Mutating a nanobody against ribosomal protein eL14

Our target was eL14, a protein of the large ribosomal subunit from Hyperthermus butylicus. The site lay across its beta strands and neighbouring loops, took in both ends of the chain, and mixed hydrophobic side chains with charged ones.

The target sequence, possibly a single domain of the protein, was: MPAIEVGRLCVKTRGREAGRKCVIVEIIDDNFVLITGPKDVSGVKRRRANINHIEVLPEKINIQPGASDEEVKKALEEAGLLDFMRERVRIELKPGLL

The binder was a nanobody, and it began as: QLQLVESGGGLVQAGGSLRLSCTASGSVRSMGWFRQGPGKEREFVAVIYLLIGYTYYVDSVKGRFTISRDNAKNTLYLQMNSLKSEDTAVYYCAARAFRQPGKDYWGKGTRVTVSS

Modelled complex:
């Protein structure tokens, strides 16, 4: 199962951005990570996110903790993942029931 | 405590088919299959992410294996077609629960033997 770690790709499962993809750029604590789409890729702004409101995916990129949005975008491009990040997912189950 | 119970393993001739089942005792966010062949490390086979509907497979089983879920029965399936001797392994069901996103739960496994 994929780990919650820097460079991990994920999908937001709650809120207005539900179904949009993002990258974990920093581990804040047991409950929170820093994510970015970046905004000009997936529409997700760089911000703190609760780990229960994201679904981690098998895909991962090589970045340093705290990488800038520009560094993340470059890493996504080099991995051939820009189009994957731009695709919005339909949420199939209601996460609020959790 | 989430519990996973596998079934459907057995002996099958090469080129044959089997369907594995795994029933979960509670709500899960993702479920998948791993396998461990004789003298080998446990390896990923397939996973389904229930919230987002994504499925992933290891390359060696693409086109032959299909993962699916019956939500009403809380049951995960692995349809295995065109079986090969290298598919011989103990197959484990794995899952992540909603409230502990870093914790993986495992079944006891079901044995699949593919004879030539």
């Amino acid at each position: 199962m994929p780990a919650i770690e820097v460079g991990r790709l994920c999908v937001k499962t709650r809120g207005r951005e539900a179904g949009r993809k993002c990258v974990i750029v920093e581990i804040i604590d047991d409950n929170f990570v820093l994510i970015t789409g970046p905004k000009d890729v997936s529409g997700v702004k760089r911000r703190r996110a609760n780990i229960n409101h994201i679904e981690v995916l098998p895909e991962k990129i090589n970045i340093q903790p705290g990488a800038s949005d520009e560094e993340v975008k470059k890493a996504l491009e080099e991995a051939g993942l820009l189009d994957f990040m731009r695709e919005r997912v339909r949420i199939e189950l209601k996460p609020g029931l959790l | 405590q989430l519990q996973l119970v596998e079934s459907g393993g057995g002996l099958v001739q090469a080129g044959g088919s089997l369907r594995l089942s795994c029933t979960a005792s509670g709500s899960v966010r993702s479920m998948g299959w791993f396998r461990q062949g004789p003298g080998k490390e446990r390896e990923f086979v397939a996973v389904i992410y229930l919230l987002i509907g994504y499925t992933y497979y290891v390359d060696s089983v693409k086109g032959r294996f299909t993962i699916s879920r019956d939500n009403a029965k809380n049951t995960l399936y692995l349809q295995m077609n065109s079986l090969k001797s290298e598919d011989t392994a103990v197959y484990y069901c794995a899952a992540r629960a909603f409230r502990q996103p870093g914790k993986d739960y495992w079944g006891k496994g079901t044995r699949v033997t593919v004879s030539s």

Residues are numbered sequentially along each chain, not by an antibody scheme. Every structure and every change in binding was computed, and none was checked by experiment. Each variant was made from the best design so far, the incumbent, and compared with it.

We began with P101H, at a binder proline that rested against the target's Ile51 and Asn52. The P101H form was predicted to grip the target less tightly. Histidine kept Ile51, reached the target's Ile4 and hydrogen-bonded to its Asp30 backbone, but left Asn52. A polar ring may have been a poor match for the isoleucines.

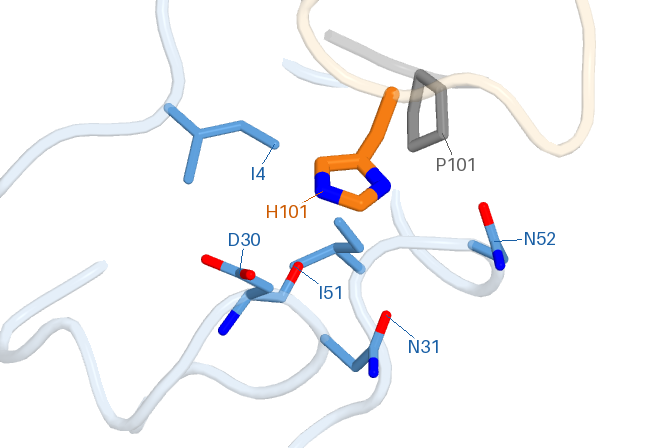
P101H, with the old side chain in gray, the new in orange, and target Ile4, Asp30, Ile51 and Asn52 in blue. Here and below, any dashes link polar atoms that lie close in one sampled model; the text counts only contacts that most of the models share.

I52L changed a binder isoleucine that lay against the target's Val11 and Val89. With this mutation made, the nanobody was expected to bind far worse. No reliable bound arrangement emerged, leaving no new contacts to inspect. The two side chains are the same size, so the position of the branch probably mattered.

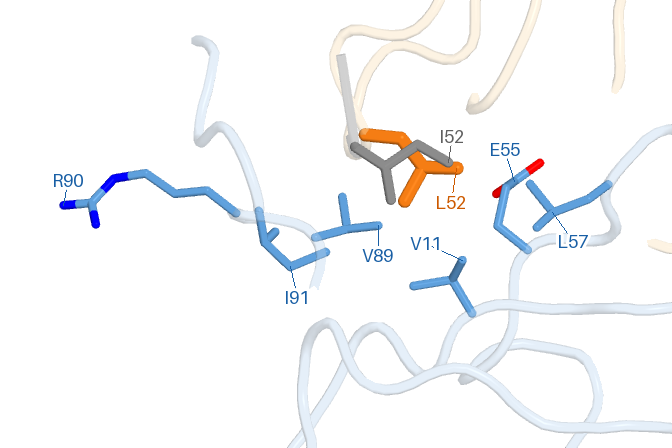
I52L beside target Val11, Glu55, Leu57 and Val89.

Y54L replaced a binder tyrosine that hydrogen-bonded to the target's Lys21 and nestled among its Lys21, Leu57, Phe84 and Val89. As a result, predicted affinity decreased. Leucine touched only Val89, which suggested that it took a broad ring to cover this largely hydrophobic patch.

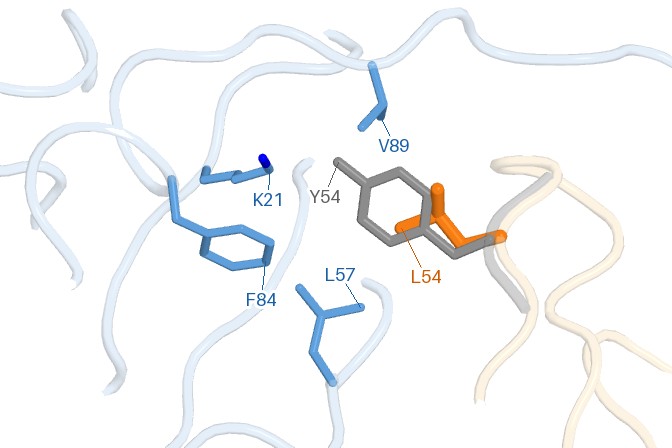
Y54L among target Lys21, Leu57, Phe84 and Val89.

Next came R29N. The binder's Arg29 formed a salt bridge with the target's Glu55 and a hydrogen bond to its Ile54 backbone. Modelled recognition of the target deteriorated sharply, and the binder could not be placed with confidence. Asparagine, short and neutral, presumably lacked both the reach and the charge.

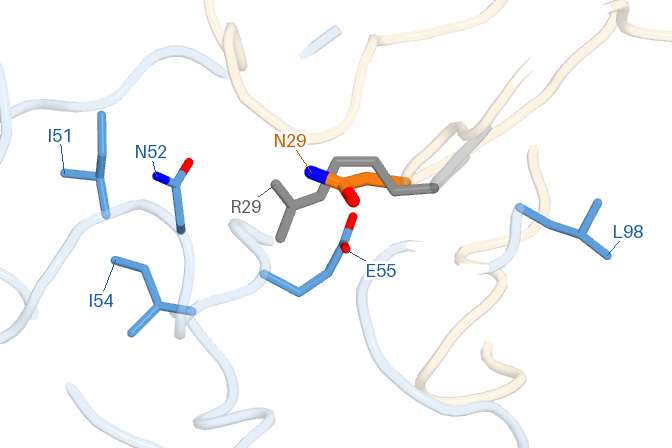
R29N near target Asn52, Ile54 and Glu55.

D104F put phenylalanine where the binder's Asp104 leaned on the target's Met1. This form was predicted to hold the target far less tightly. It gave no trustworthy complex, so I can only suggest that the ring crowded the target's amino terminus, or that the aspartate had supported its own loop.

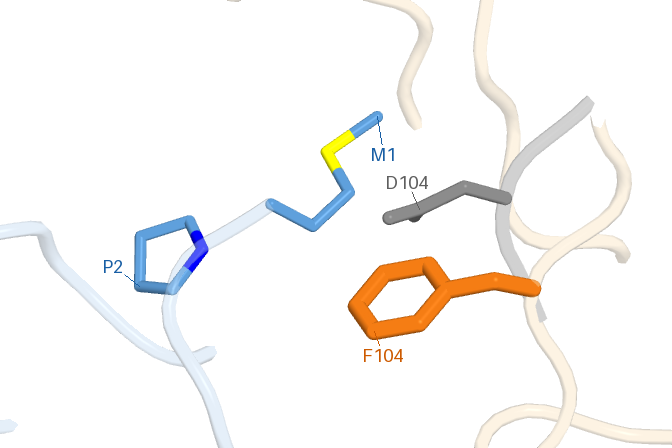
D104F next to target Met1 and Pro2.

A94L enlarged a binder alanine that only grazed the same Met1. With leucine there, the nanobody was computed to bind far worse, and its position on the target was uncertain. There may have been no room for the larger side chain.

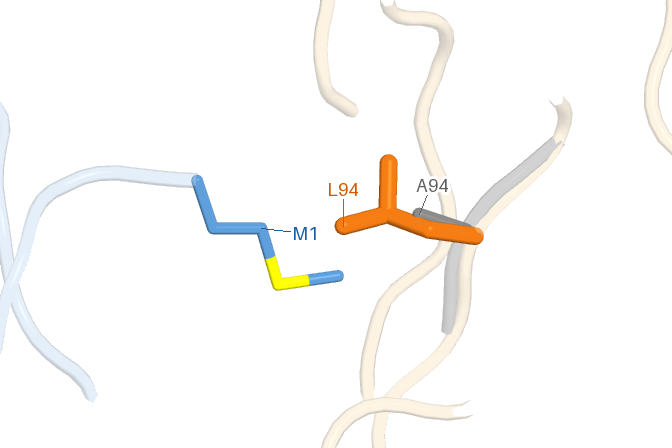
A94L near target Met1, with the old binder laid onto the new pose.

G53N gave a side chain to a binder glycine that just brushed the target's Glu92. Predicted affinity increased greatly. Asn53 settled against the target's Arg90 and Glu92 and made a backbone-to-backbone hydrogen bond with Arg90. Elsewhere, the binder's Arg29 and Tyr49 gained hydrogen bonds to the target backbone at Asn52 and Val56, respectively, although its Tyr54 lost the bond to Lys21. Better engagement of the target's main chain was the likely benefit. This variant became the incumbent.

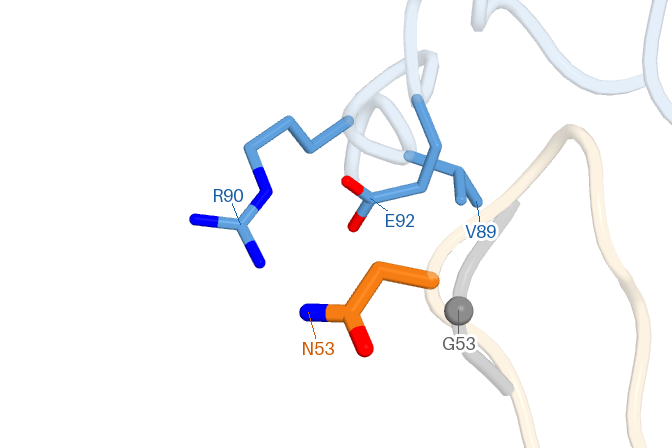
G53N alongside target Val89, Arg90 and Glu92.

On that background, F98L altered a binder phenylalanine that touched the target's Leu98. Recognition was predicted to deteriorate. The leucine met the target's Gly96 instead, and the newly gained backbone bonds from binder Arg29 and Tyr49 disappeared. The ring may have helped seat the wider interface.

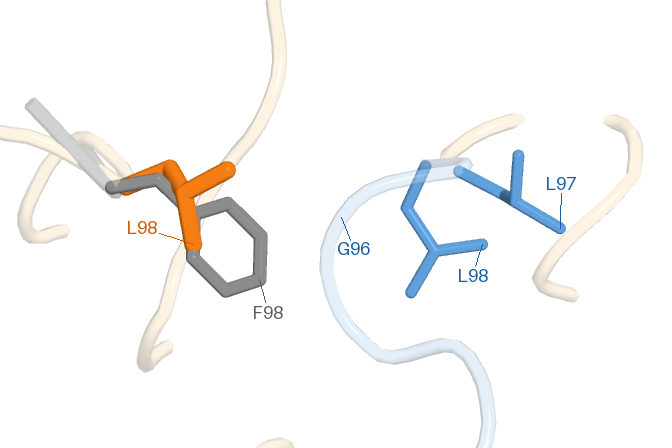
F98L by target Gly96, Leu97 and Leu98.

R99N exchanged a binder arginine in only glancing contact with the target's Asn52. The R99N form gripped about as tightly in the prediction. Asparagine also skimmed Asn52, so this position seemed to contribute little, and the incumbent stayed.

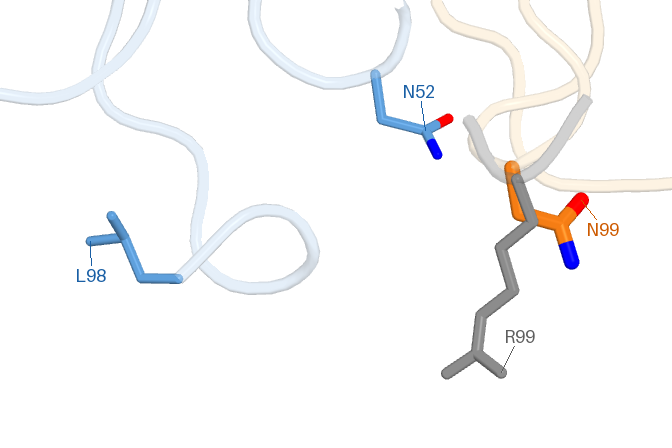
R99N near target Asn52 and Leu98.

R96L removed a binder arginine that lay along the target's Met1 and hydrogen-bonded to its Pro2 backbone. Once the mutation was made, binding was expected to be far worse, and no dependable placement was found. A leucine side chain cannot donate a hydrogen bond, which may have freed the target's amino terminus.

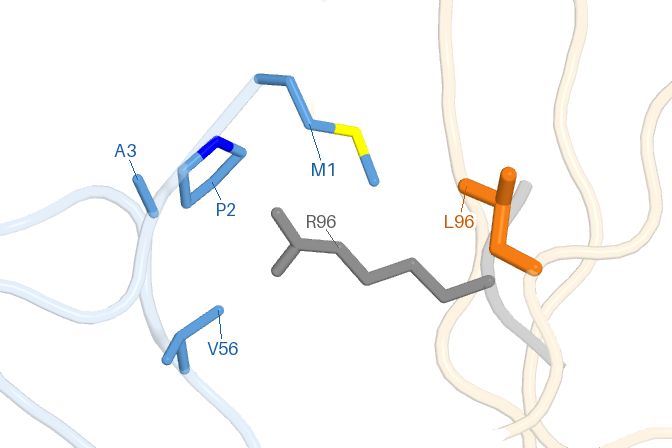
R96L beside target Met1, Pro2, Ala3 and Val56.

I52L then returned, now with G53N present and the binder's Ile52 against the target's Val11 and Glu55. Computed affinity decreased steeply. Leucine kept both partners and added Val89, but the binder's Tyr49 no longer rested on the target's Glu55 and Val56. Taken with the earlier attempt, this suggested that isoleucine's beta-branched shape helped its neighbours fit.

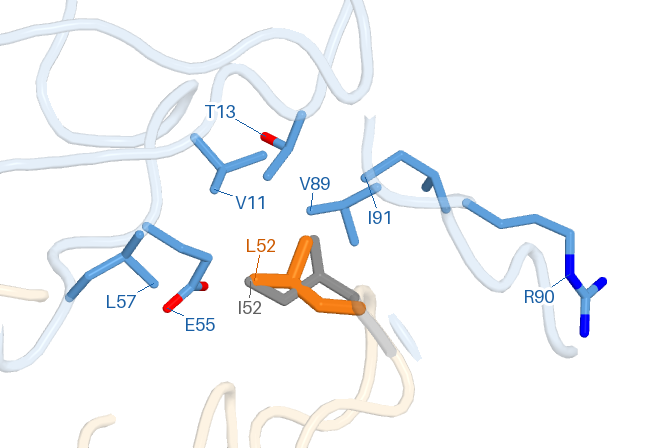
I52L among target Val11, Thr13, Glu55 and Val89.

L50R introduced a charge where the binder's Leu50 contacted the target's Lys94 and Leu97. Predicted recognition improved slightly. Arginine lay against the target's Gly96 instead, with no new salt bridge or hydrogen bond, so the contacts did not explain the small gain. The mutation joined G53N in the incumbent.

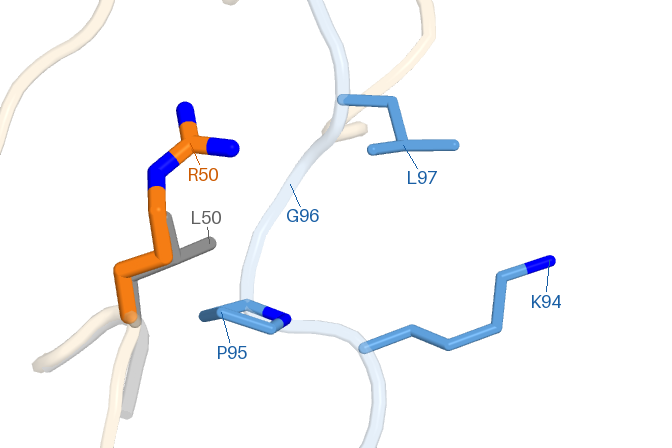
L50R by target Lys94, Pro95, Gly96 and Leu97.

S30K lengthened a binder serine that scarcely reached the target's Met1. The S30K form was modelled as gripping far less tightly. Yet lysine pressed on Met1, formed a salt bridge with the target's Glu55 and hydrogen-bonded to its Val56 backbone. Meanwhile the binder's Arg29 lost its packing and backbone bond with target Asn52, and binder Val47 left target Pro58. The attractive new contacts apparently disturbed a better arrangement.

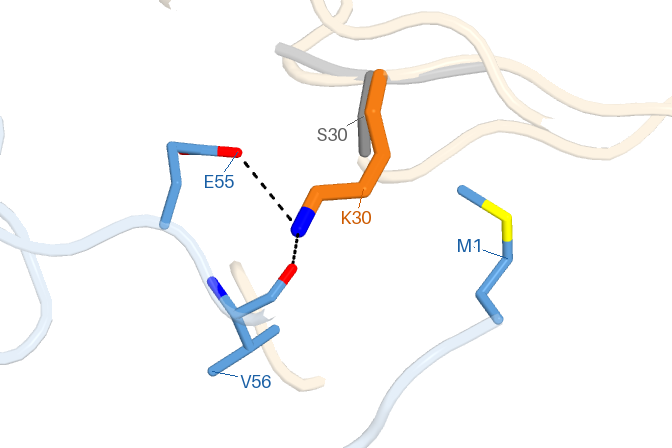
S30K near target Met1, Glu55 and Val56.

R50M revisited the binder arginine next to the target's Gly96. With methionine in place, the nanobody was predicted to bind about equally well. Methionine returned to the target's Lys94 and Leu97, as leucine had done. This position appeared tolerant of different long side chains, and arginine was retained.

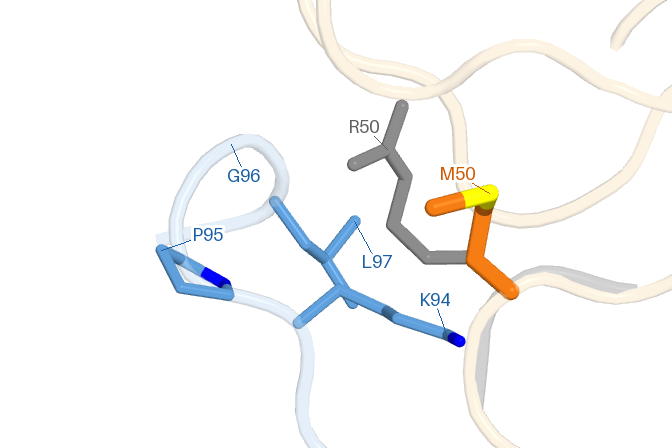
R50M alongside target Lys94, Gly96 and Leu97.

P101Y changed the binder proline that by now touched only the target's Ile51. Predicted affinity roughly held. Tyrosine spread over the target's Ile4, Ile51 and Val56. Its larger ring perhaps suited this hydrophobic surface better than histidine had, but the added contact brought no clear advantage, and proline stayed.

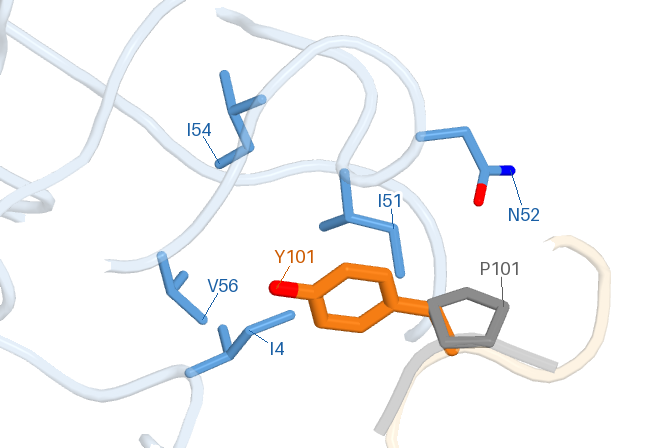
P101Y among target Ile4, Ile51 and Val56.

R29H replaced the binder arginine that now hydrogen-bonded to the target backbone at Ile51, Asn52 and Ile54, bonded to the Asn52 side chain, and paired with Glu55. Recognition was expected to deteriorate severely. Histidine touched and hydrogen-bonded to Glu55 alone, without a salt bridge. Like asparagine, it seemed unable to stand in for arginine's long, charged array of hydrogen-bond donors.

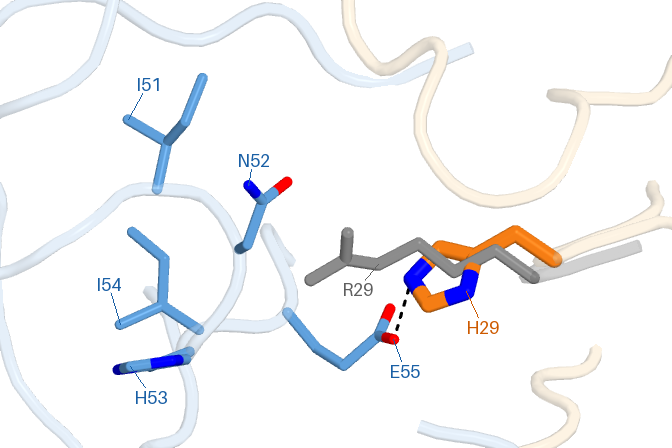
R29H facing target Ile51, Asn52, Ile54 and Glu55.

L51R altered a binder leucine that sat against the target's Pro95 and shared a main-chain hydrogen bond with its Glu92. The L51R form was predicted to grip more tightly. Arginine preserved that bond, lay against the target's Thr13, formed a salt bridge with its Glu55, and hydrogen-bonded to its Asn52 and Ile54 backbone. These gains probably outweighed the nearby positive charge of target Arg14 and the loss of some Asn52 contacts by binder Arg29. The variant became the incumbent.

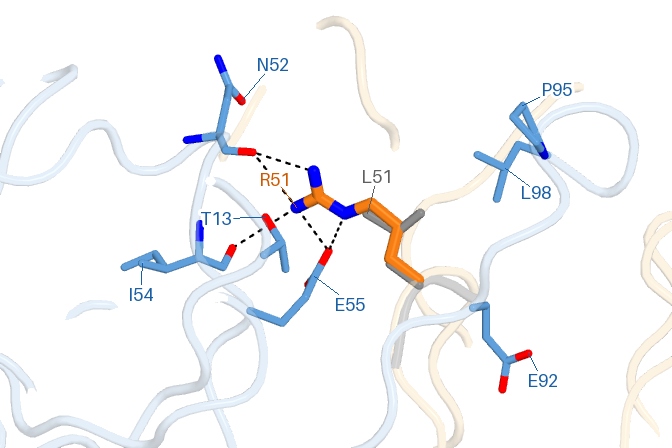
L51R among target Thr13, Asn52, Ile54, Glu55, Glu92 and Pro95.

Y54P substituted the binder tyrosine that now rested on the target's Leu57 and Phe84 and hydrogen-bonded to its Glu59. With proline there, the nanobody was computed to bind worse. Like leucine earlier, proline reached only the target's Val89, again pointing to a need for the longer aromatic side chain.

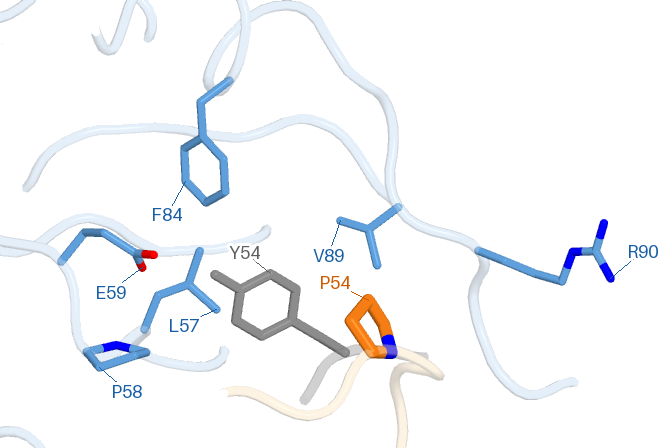
Y54P near target Leu57, Glu59, Phe84 and Val89.

N53K changed the binder asparagine that lay against the target's Arg90 and bonded to it backbone to backbone. Modelled affinity stayed about level. Lysine kept both interactions and touched the target's Glu92, while bringing a like charge close to Arg90. The shared backbone bond, absent with glycine, probably mattered more than the side chain. Asparagine remained.

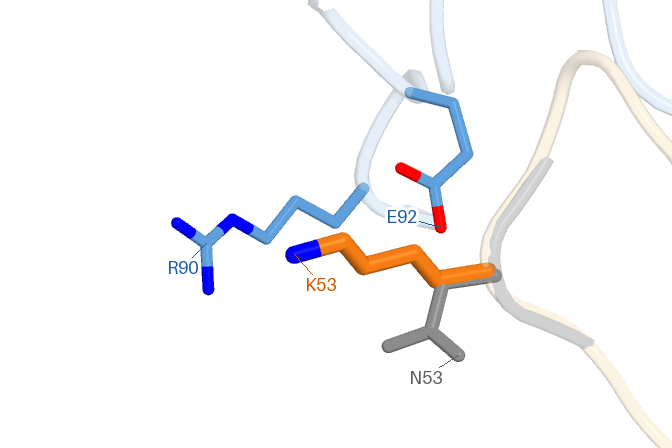
N53K beside target Arg90 and Glu92.

The best design overall therefore carried G53N, L50R and L51R. It was predicted to bind far better than the starting nanobody, and its interface was modelled with confidence.

Its sequence was: QLQLVESGGGLVQAGGSLRLSCTASGSVRSMGWFRQGPGKEREFVAVIYRRINYTYYVDSVKGRFTISRDNAKNTLYLQMNSLKSEDTAVYYCAARAFRQPGKDYWGKGTRVTVSS

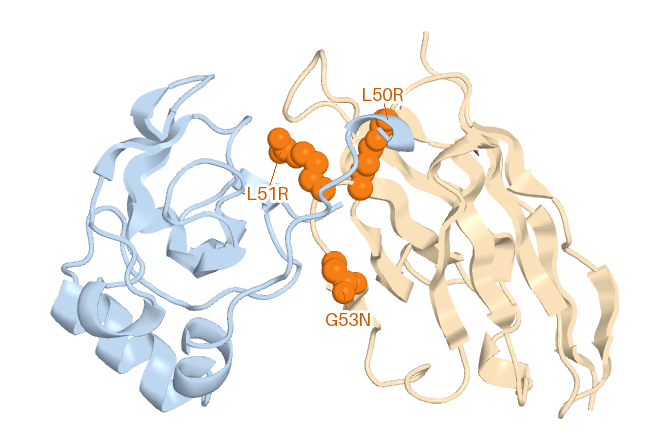
The whole final complex, with the target pale blue, the binder pale orange, and side chains that differ from the start as orange spheres.

So what did this target want from a binder? The predictions favored arginines at binder positions 29 and 51, where they could pair with the target's Glu55 and donate hydrogen bonds to the backbone nearby. They favored main-chain bonds from binder positions 51 and 53 to the target's Glu92 and Arg90, with asparagine or lysine at 53 in preference to glycine. For the hydrophobic surface, they favored binder Ile52 against target Val11 and Val89, and binder Tyr54 against target Leu57 and Phe84. Around the target's Met1, they favored keeping the binder's small Ala94, its hydrogen-bonding Arg96 and its Asp104.

Binder positions 50 and 99 looked more forgiving, and 101 accepted tyrosine, though histidine was disfavored. The predictions argued against shortening the binder's Arg29, moving the branch of its Ile52, removing its rings at 54 or 98, or adding bulk at 94 or 104. They also argued against lysine at binder position 30, where a new salt bridge came at the expense of contacts already in place.